# Antibody variants against the J domain of curved DNA-binding protein

The target was the J domain of curved DNA-binding protein from Escherichia coli.

Target sequence: DYYAIMGVKPTDDLKTIKTAYRRLARKYHPDVSKEPDAEARFKEVAEAWEVLSDEQRRAEYDQMW

Starting antibody Fv, numbered sequentially along each chain: VH: QVQLVQSGAEVKKPGSSVKVSCKASGGSLFMYAIHWVRQAPGQGLEWMGGILSLLDADDYNQRFKGRVTITADESTSTAYMELSSLRSEDTAVYYCARVLSPLSSSVGLAYWGQGTLVTVSS VL: DIVMTQTPLSLSVTPGQPASISCRSSQSLLDSSGKSILHWYLQKPGQSPQLLIYFASNRASGVPDRFSGSGSGTDFTLKISRVEAEDVGVYYCMQLYKYSSTFGQGTKLEIK

Folding the sequences together gives this model.
Amino acid sequence: DYYAIMGVKPTDDLKTIKTAYRRLARKYHPDVSKEPDAEARFKEVAEAWEVLSDEQRRAEYDQMW
Amino acid sequence: QVQLVQSGAEVKKPGSSVKVSCKASGGSLFMYAIHWVRQAPGQGLEWMGGILSLLDADDYNQRFKGRVTITADESTSTAYMELSSLRSEDTAVYYCARVLSPLSSSVGLAYWGQGTLVTVSS
Amino acid sequence: DIVMTQTPLSLSVTPGQPASISCRSSQSLLDSSGKSILHWYLQKPGQSPQLLIYFASNRASGVPDRFSGSGSGTDFTLKISRVEAEDVGVYYCMQLYKYSSTFGQGTKLEIK
């Protein structure tokens, strides 16, 4: 569930999702992170963002639910 | 497939500034590190600076001593490089380039713009 | 500042023969995961640079397998097993750490 990975609601707008993405990147991006699972977590976050940030892909994802 | 399309050639006088744009099509700039690299006539590649908007992170080649400003506008998927206080030795082709993957800012520059010739002459 | 030194600066190669280009960095390029943050580019005449090899040994998409990279830490080599006419241009090694980079001087490859 991409919304769960991002820590947002399915009803949240792109601005809210982008804010969440920035927050997660600050924690898990390999450039800055000290977390032991950072790379694995950031791969999930980046994948979720790639779908949820595109209006068409997000709409298609939502319909599969 | 991402394409980086740069603004057109410019002729500038010494002491002025130039701002080169780099528009990404088929992809986003927000999550990828973007670099600017220049090449003077007959010379090698020289790194100027890089930016990763996702982390509000940037760094610049100290050789330019604050003359370079790199920015990005996510709403238009366009990065910019502005070089001020131009000198004749700033005559070069200026390239923008994007890293291969959003998962590492160190993974290599996979996509390059076509280059922008900036000529500085009196 | 990390200095990248390429040798030779110029190569003239008979078609079908191998070519080898060396790149040495002034500091180790190993990251904490054991990857060497060293990339190779080819700039063909009149074109933008193109990525050939990333992380010292991985071929980028579409790069023929006659190109190979090797080395770790401070000493790296790009090899072309059989040089073809389309391989002419200038080859650059590059260290890229986050949003910072240094290039070697370039190696011009010509067909004789």
């Amino acid at each position: 569930d991409y919304y769960a990975i991002m820590g947002v609601k399915p009803t949240d707008d792109l601005k809210t999702i982008k804010t969440a993405y920035r927050r997660l990147a600050r924690k898990y991006h390999p450039d800055v992170s000290k977390e032991p699972d950072a790379e694995a977590r950031f791969k999930e976050v980046a994948e979720a963002w790639e779908v949820l940030s595109d209006e068409q892909r997000r709409a298609e994802y939502d319909q599969m639910w | 497939q991402v394409q980086l399309v740069q603004s057109g050639a410019e002729v500038k006088k010494p002491g002025s500034s130039v701002k080169v744009s780099c528009k990404a099509s088929g992809g986003s700039l927000f999550m990828y590190a973007i670099h600017w690299v220049r090449q003077a006539p007959g010379q090698g590649l020289e790194w100027m600076g890089g930016i990763l908007s996702l982390l509000d992170a940037d760094d610049y080649n100290q050789r330019f001593k604050g003359r370079v400003t790199i920015t990005a506008d996510e709403s238009t998927s366009t990065a910019y490089m502005e070089l001020s206080s131009l000198r004749s030795e700033d005559t070069a082709v200026y390239y923008c380039a994007r890293v291969l993957s959003p998962l590492s800012s160190s993974v290599g520059l996979a996509y390059w713009g076509q280059g922008t010739l900036v000529t500085v002459s009196s | 500042d990390i200095v990248m030194t390429q040798t030779p600066l110029s190569l003239s190669v008979t078609p079908g023969q191998p070519a080898s280009i060396s790149c040495r960095s002034s500091q180790s390029l190993l990251d904490s995961s054991g990857k060497s943050i060293l990339h190779w580019y080819l700039q063909k005449p009149g074109q933008s640079p193109q990525l050939l090899i990333y992380f010292a040994s991985n071929r980028a998409s579409g790069v023929p397998d006659r190109f190979s990279g090797s080395g770790s830490g401070t000493d790296f080599t790009l090899k072309i097993s059989r040089v073809e006419a389309e391989d002419v241009g200038v080859y650059y090694c590059m260290q890229l750490y986050k949003y910072s980079s240094t290039f070697g001087q370039g190696t011009k490859l010509e067909i004789k």

All structures and outcomes described here were predicted by computer, and none was tested experimentally.

## The heavy-chain loops and the target's helices and loop

Heavy-chain Leu54Ile, in CDR-H2, underperformed in silico against the starting design, which served as the first reference. Like leucine, isoleucine lay against target Tyr21, Arg22 and Ala25 and made a backbone hydrogen bond to Arg22. The differences arose nearby: heavy-chain Leu52 gained contact with target His29, while heavy-chain Phe30 lost target Tyr21 and Trp49. Branching closer to the backbone may have disturbed this neighbouring aromatic cluster.

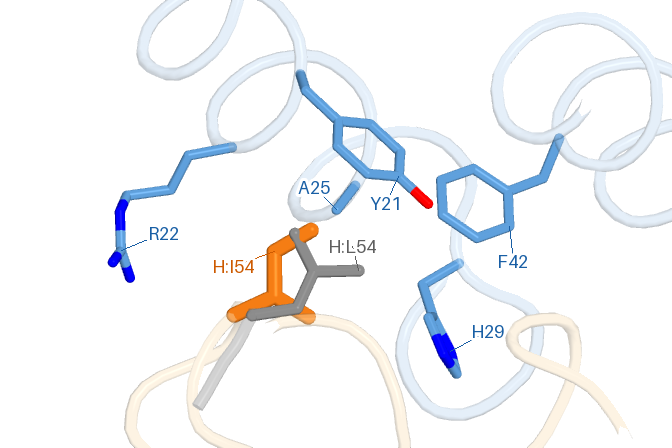
Heavy-chain Leu54Ile, with the old side chain in gray, the new one in orange, and target Tyr21, Arg22, Ala25, His29 and Phe42 in blue. The close-ups each come from a single predicted structure, whose polar contacts are dashed; the discussion ignores those that don't recur across predictions.

With heavy-chain Ser28Thr + Pro102Val, computed binding went down. Proline in CDR-H3 had only grazed target His29 and Phe42, whereas valine made a backbone hydrogen bond to His29 and rested on Phe42. The threonine brushed target Trp49, but heavy-chain Phe30 lost that tryptophan, and heavy-chain Ser53 lost its backbone bond to target Arg22. These losses may have outweighed the gains, though neither change could be blamed alone.

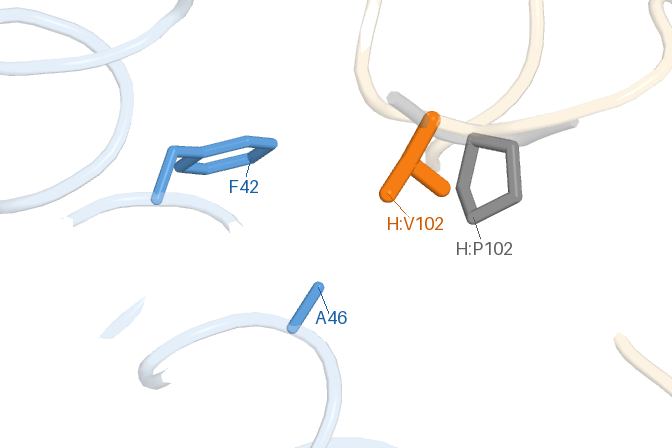
Heavy-chain Pro102Val beside target Phe42 and Ala46.

Heavy-chain Ser105Tyr was predicted to be severely damaging. The serine had hydrogen-bonded to Asp31 in the target's loop, while tyrosine offered only a backbone bond, and heavy-chain Leu103 lost contact with target Lys43. A short hydroxyl side chain suits a nearby carboxylate, and tyrosine probably held its hydroxyl too far out to substitute.

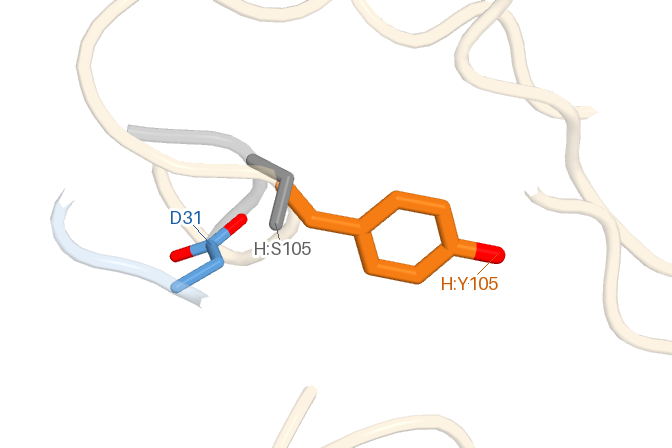
Heavy-chain Ser105Tyr beside target Asp31.

Heavy-chain Met31Val + Asp56Glu outperformed the starting design in silico and became the reference. Valine in CDR-H1 kept methionine's contact with target Trp49 and added Tyr21. Glutamate preserved the salt bridges to target Arg22 and Arg26, and its longer side chain also lay along Arg22. Heavy-chain Leu52 picked up target His29 as well. Both changes plausibly improved the fit, but their contributions were not separated.

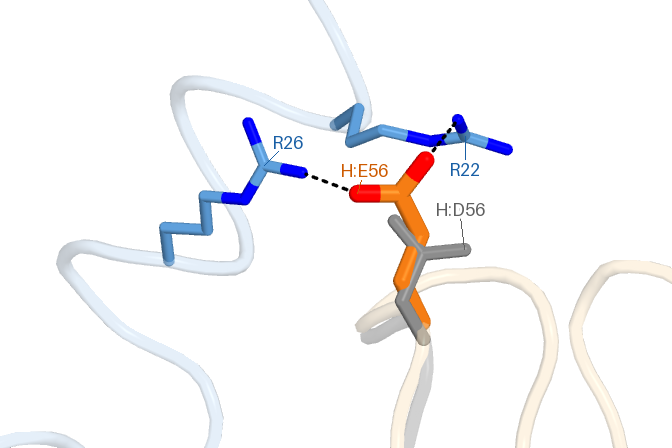
Heavy-chain Asp56Glu with target Arg22 and Arg26.

## The margins of the interface

The variant combining heavy-chain Ser28Thr + light-chain Asn58Thr was predicted to be tolerated, without enough difference to replace the reference. Neither position held the target consistently before or after. A salt bridge between light-chain Lys35 and target Glu39 disappeared at no evident cost, suggesting that it contributed little.

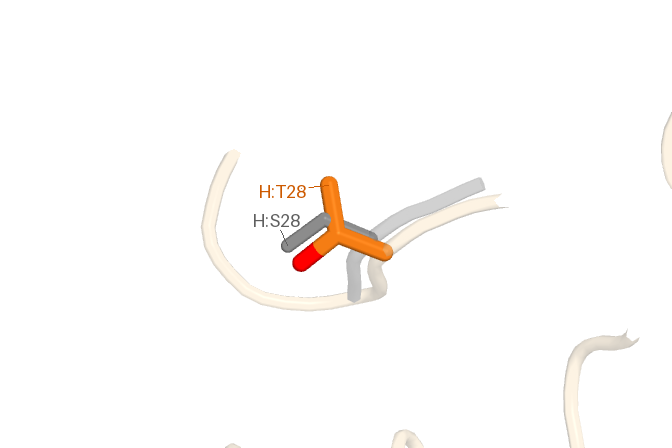
Heavy-chain Ser28Thr, with no target residue near enough to draw.

Light-chain Ser101Gly left computed binding essentially unchanged, and the reference stood. Neither serine nor glycine at this CDR-L3 position made a lasting contact. Nearby, light-chain Tyr99 merely moved its hydrogen bond from the side chain of target Asp31 to the backbone.

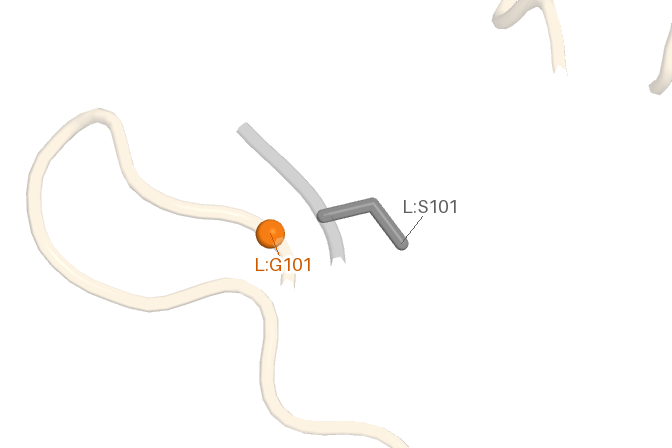
Light-chain Ser101Gly, with no target residue within drawing distance.

## CDR-H1, CDR-H2 and the target's helical face

Heavy-chain Phe30Glu + Leu55Gln was predicted to impair binding greatly. The phenylalanine had nestled against target Lys18, Arg22 and Trp49, and the leucine against target Ala25, Arg26, His29 and Val32. The variant could not be placed reliably on the target, so there were no new contacts to interpret. Loss of hydrophobic packing was the likely cause, from either change or both. Lysine and arginine have long nonpolar stems, so a positively charged patch need not welcome an acid in place of a ring.

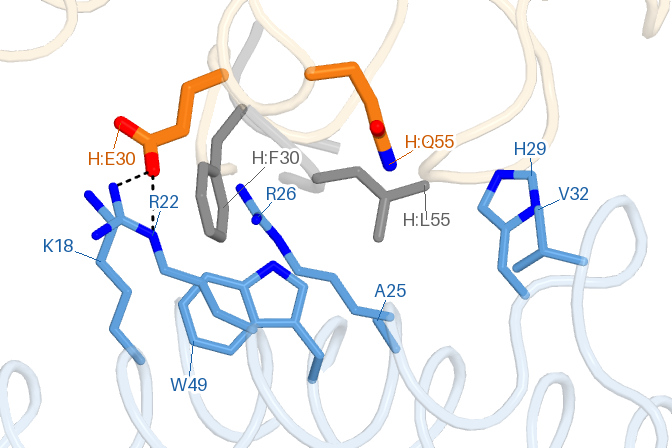
Heavy-chain Phe30Glu + Leu55Gln with target Lys18, Arg22, Ala25, Arg26, His29, Val32 and Trp49.

Heavy-chain Val31Asn + Ala57Lys performed about as well as the reference in silico and was not carried forward. Asparagine gave up valine's contact with target Trp49, stayed against Tyr21, and hydrogen-bonded to Tyr21 and Glu50. Heavy-chain position 57 remained out of steady contact. Other hydrogen bonds came and went, and packing was lost between heavy-chain Leu55 and target Arg26 and between heavy-chain Glu56 and target Arg22. The gains and losses seemed to cancel.

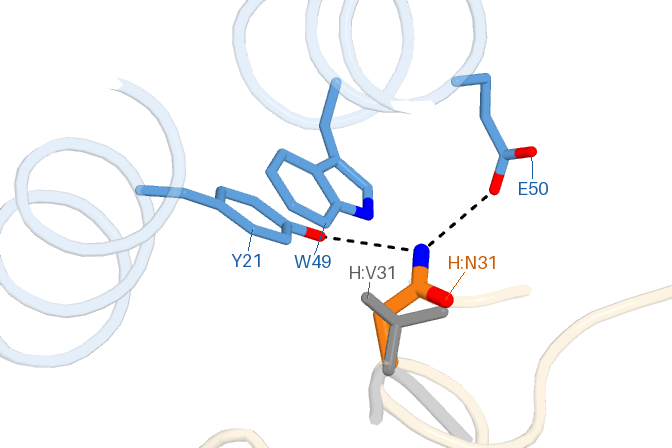
Heavy-chain Val31Asn among target Tyr21, Trp49 and Glu50.

After heavy-chain Ser53Glu, computed binding went up slightly, making this variant the reference. A marginal contact with target Arg22 became a backbone hydrogen bond. The carboxylate formed no salt bridge, so the small benefit may have come from loop positioning or from general attraction to this basic surface.

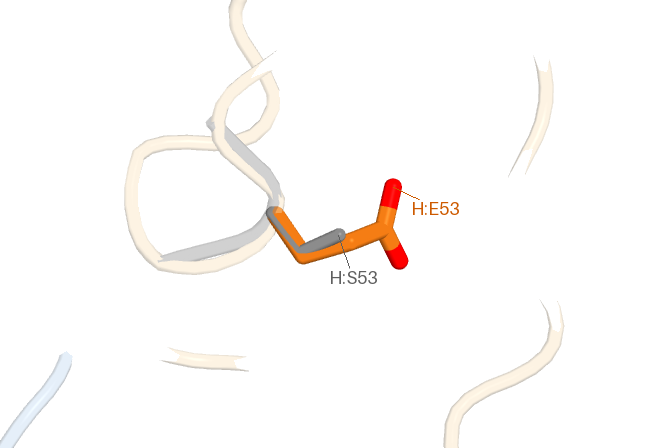
Heavy-chain Ser53Glu, with no target residue close enough to be shown.

## Heavy-chain positions 31 and 102 and the target's aromatic residues

Heavy-chain Val31Ser + heavy-chain Pro102Val + light-chain Ser101Gly was predicted to be advantageous, and all three changes entered the reference. Ser31 exchanged packing against target Tyr21 and Trp49 for a hydrogen bond to Tyr21. Val102 again gained a backbone bond to target His29 and firmer contact with Phe42, perhaps because valine has the backbone NH that proline lacks. The light-chain glycine did not engage the target.

Surrounding contacts shifted too: heavy-chain Phe30 met target Tyr21, heavy-chain Leu54 reached target Phe42, and heavy-chain Leu103 traded target Phe42 for Glu39. Pro102Val had earlier been part of an underperforming variant, so any benefit from it probably depended on the residues around it.

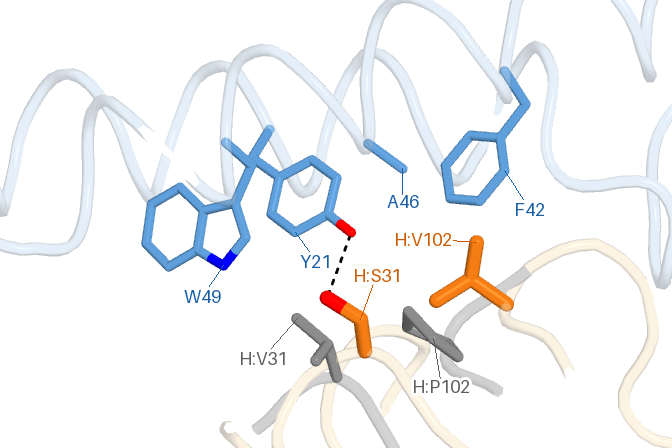
Heavy-chain Val31Ser + Pro102Val with target Tyr21, Phe42, Ala46 and Trp49.

Heavy-chain Ser31Ile + Val102Ile sent computed binding sharply down. Ile31 replaced the hydrogen bond with nonpolar contact to target Tyr21 and Trp49, while Ile102 kept valine's contacts and added target Ala46. Meanwhile, heavy-chain Leu54 lost its packing against target Arg22, and heavy-chain Leu103 lost target Glu39. Together, the larger branched side chains may have displaced their neighbours, which would explain why extra local contact did not help.

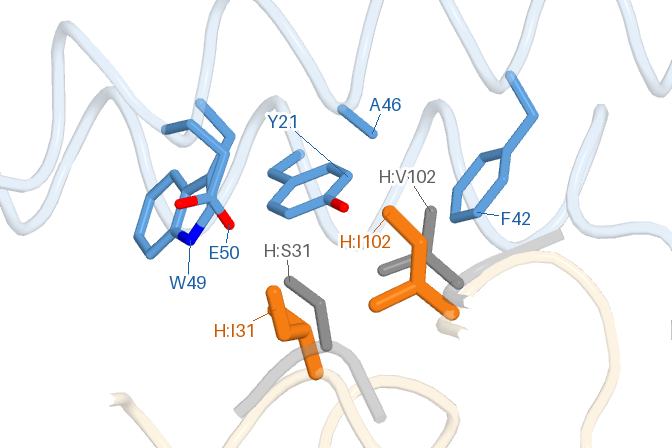
Heavy-chain Ser31Ile + Val102Ile with target Tyr21, Phe42, Ala46, Trp49 and Glu50.

## CDR-H3, CDR-L3 and the region around the target's loop

Heavy-chain Ser105His + light-chain Lys98Val underperformed the reference in silico. Histidine retained serine's hydrogen bonds to target Asp31 and also leaned against it. The lysine had lain along Asp31 and bonded to its backbone, and valine did neither. Heavy-chain Leu52 and Leu55 also lost target His29 and Arg26, respectively. Removing the lysine was a plausible cause, although the histidine could have contributed.

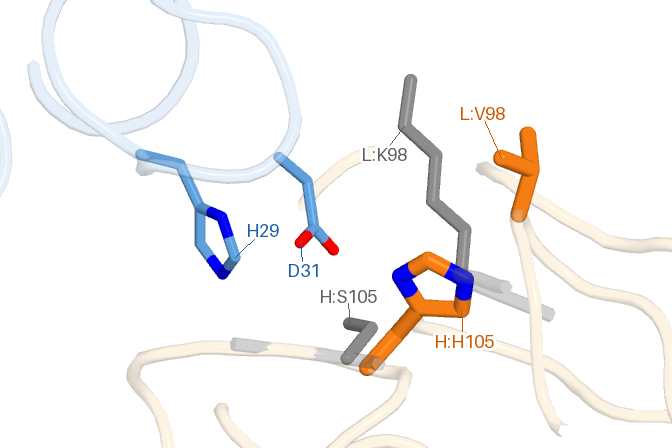
Heavy-chain Ser105His + light-chain Lys98Val near target His29 and Asp31.

Heavy-chain Glu56Asp + Val99Thr + Leu103Tyr was predicted to impair binding. The shorter aspartate kept the salt bridge to target Arg22 but lost both its packing there and the bridge to Arg26. Tyrosine touched target Glu39 and Lys43 as leucine had, and heavy-chain position 99 made no persistent contact with either residue in place. Reduced reach at position 56 was the most visible explanation, but only a tentative one, since aspartate had reached both arginines in the starting design.

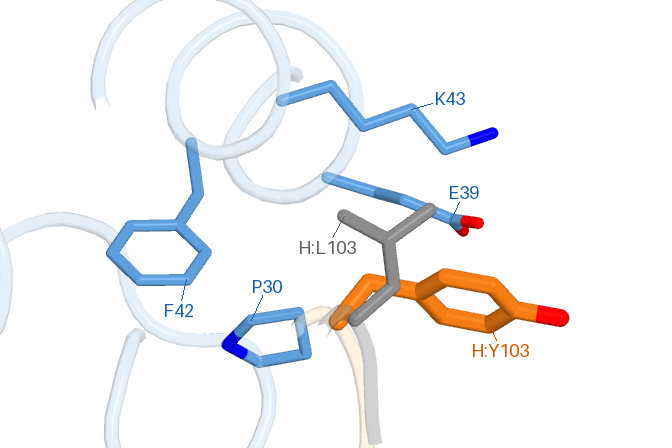
Heavy-chain Leu103Tyr with target Pro30, Glu39, Phe42 and Lys43.

For heavy-chain Ser31Asp + heavy-chain Val102Lys + light-chain Tyr99Phe, computed binding held roughly level, and the reference was retained. The new aspartate preserved the hydrogen bond to target Tyr21. Lysine kept the backbone bond to target His29 and swapped contact with Phe42 for a salt bridge to Glu50. Phenylalanine, lacking a hydroxyl, lost tyrosine's bond to target Asp31. Either that bond mattered little or the other changes made up for it.

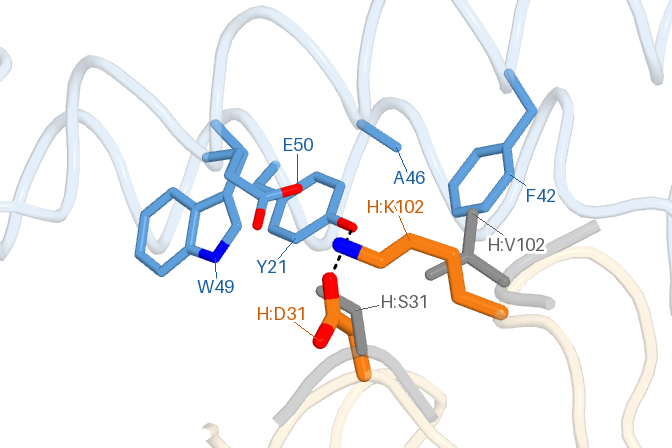
Heavy-chain Ser31Asp + Val102Lys with target Tyr21, Phe42, Ala46, Trp49 and Glu50.

Heavy-chain Ser104Gln + heavy-chain Ser105His + light-chain Lys98Asn was predicted to be highly damaging. Serine 104 had only skimmed target Asp31, and glutamine did little more, brushing His29 as well. Histidine again kept the bonds to target Asp31, but asparagine lost lysine's hold on that residue, and light-chain Tyr99 let go too. Heavy-chain Leu52 and Leu55 lost target His29 and Val32, respectively. The grip on the whole target loop appeared to loosen, though no single change was isolated as the cause.

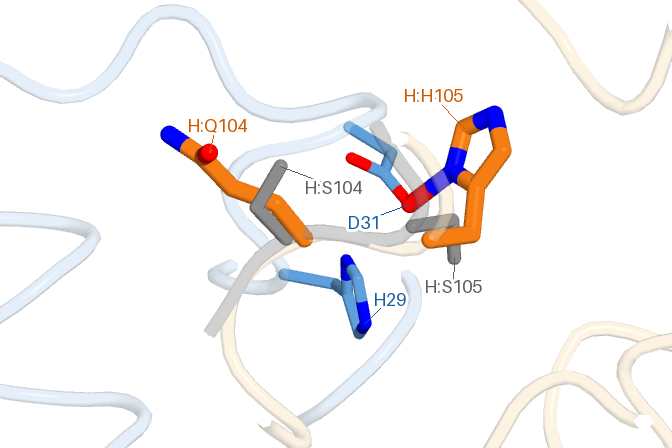
Heavy-chain Ser104Gln + Ser105His near target His29 and Asp31.

## The whole interface

The best design carried heavy-chain Met31Ser + Ser53Glu + Asp56Glu + Pro102Val together with light-chain Ser101Gly. It far outperformed the starting design in silico, and its interface was predicted with confidence.

Final sequence: VH: QVQLVQSGAEVKKPGSSVKVSCKASGGSLFSYAIHWVRQAPGQGLEWMGGILELLEADDYNQRFKGRVTITADESTSTAYMELSSLRSEDTAVYYCARVLSVLSSSVGLAYWGQGTLVTVSS VL: DIVMTQTPLSLSVTPGQPASISCRSSQSLLDSSGKSILHWYLQKPGQSPQLLIYFASNRASGVPDRFSGSGSGTDFTLKISRVEAEDVGVYYCMQLYKYSGTFGQGTKLEIK

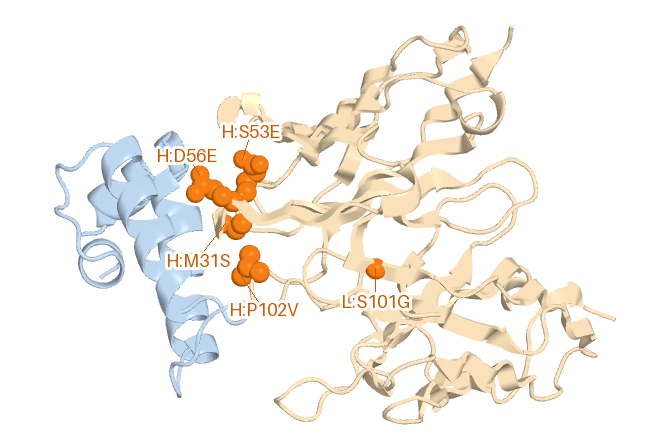
The final complex, with the target in pale blue, the binder in pale orange, and side chains that differ from the start as orange spheres.

The predictions favored a hydrophobic centre with acidic residues beside it. Heavy-chain Phe30, Leu54 and Leu55 covered the target's helical face around Tyr21, Arg22 and Ala25, while heavy-chain Glu56 paired with target Arg22 and Arg26, with slight help from glutamate at heavy-chain 53. A small polar residue at heavy-chain 31 suited target Tyr21. At heavy-chain 102, valine or lysine could supply a backbone bond to target His29, though that bond alone did not ensure a gain, and heavy-chain Leu103 covered target Glu39 and Lys43. Target Asp31 was best served by the small hydroxyl of heavy-chain Ser105 and the long, basic light-chain Lys98.

The predictions argued against isoleucine at heavy-chain 54 and tyrosine at heavy-chain 105. They also disfavored combinations that made heavy-chain 30 and 55 polar, put isoleucine at both heavy-chain 31 and 102, shortened heavy-chain 56 while altering 99 and 103, or replaced light-chain Lys98 while enlarging heavy-chain 105. Added contact at a changed residue was a poor guide unless the contacts of its neighbours were considered too.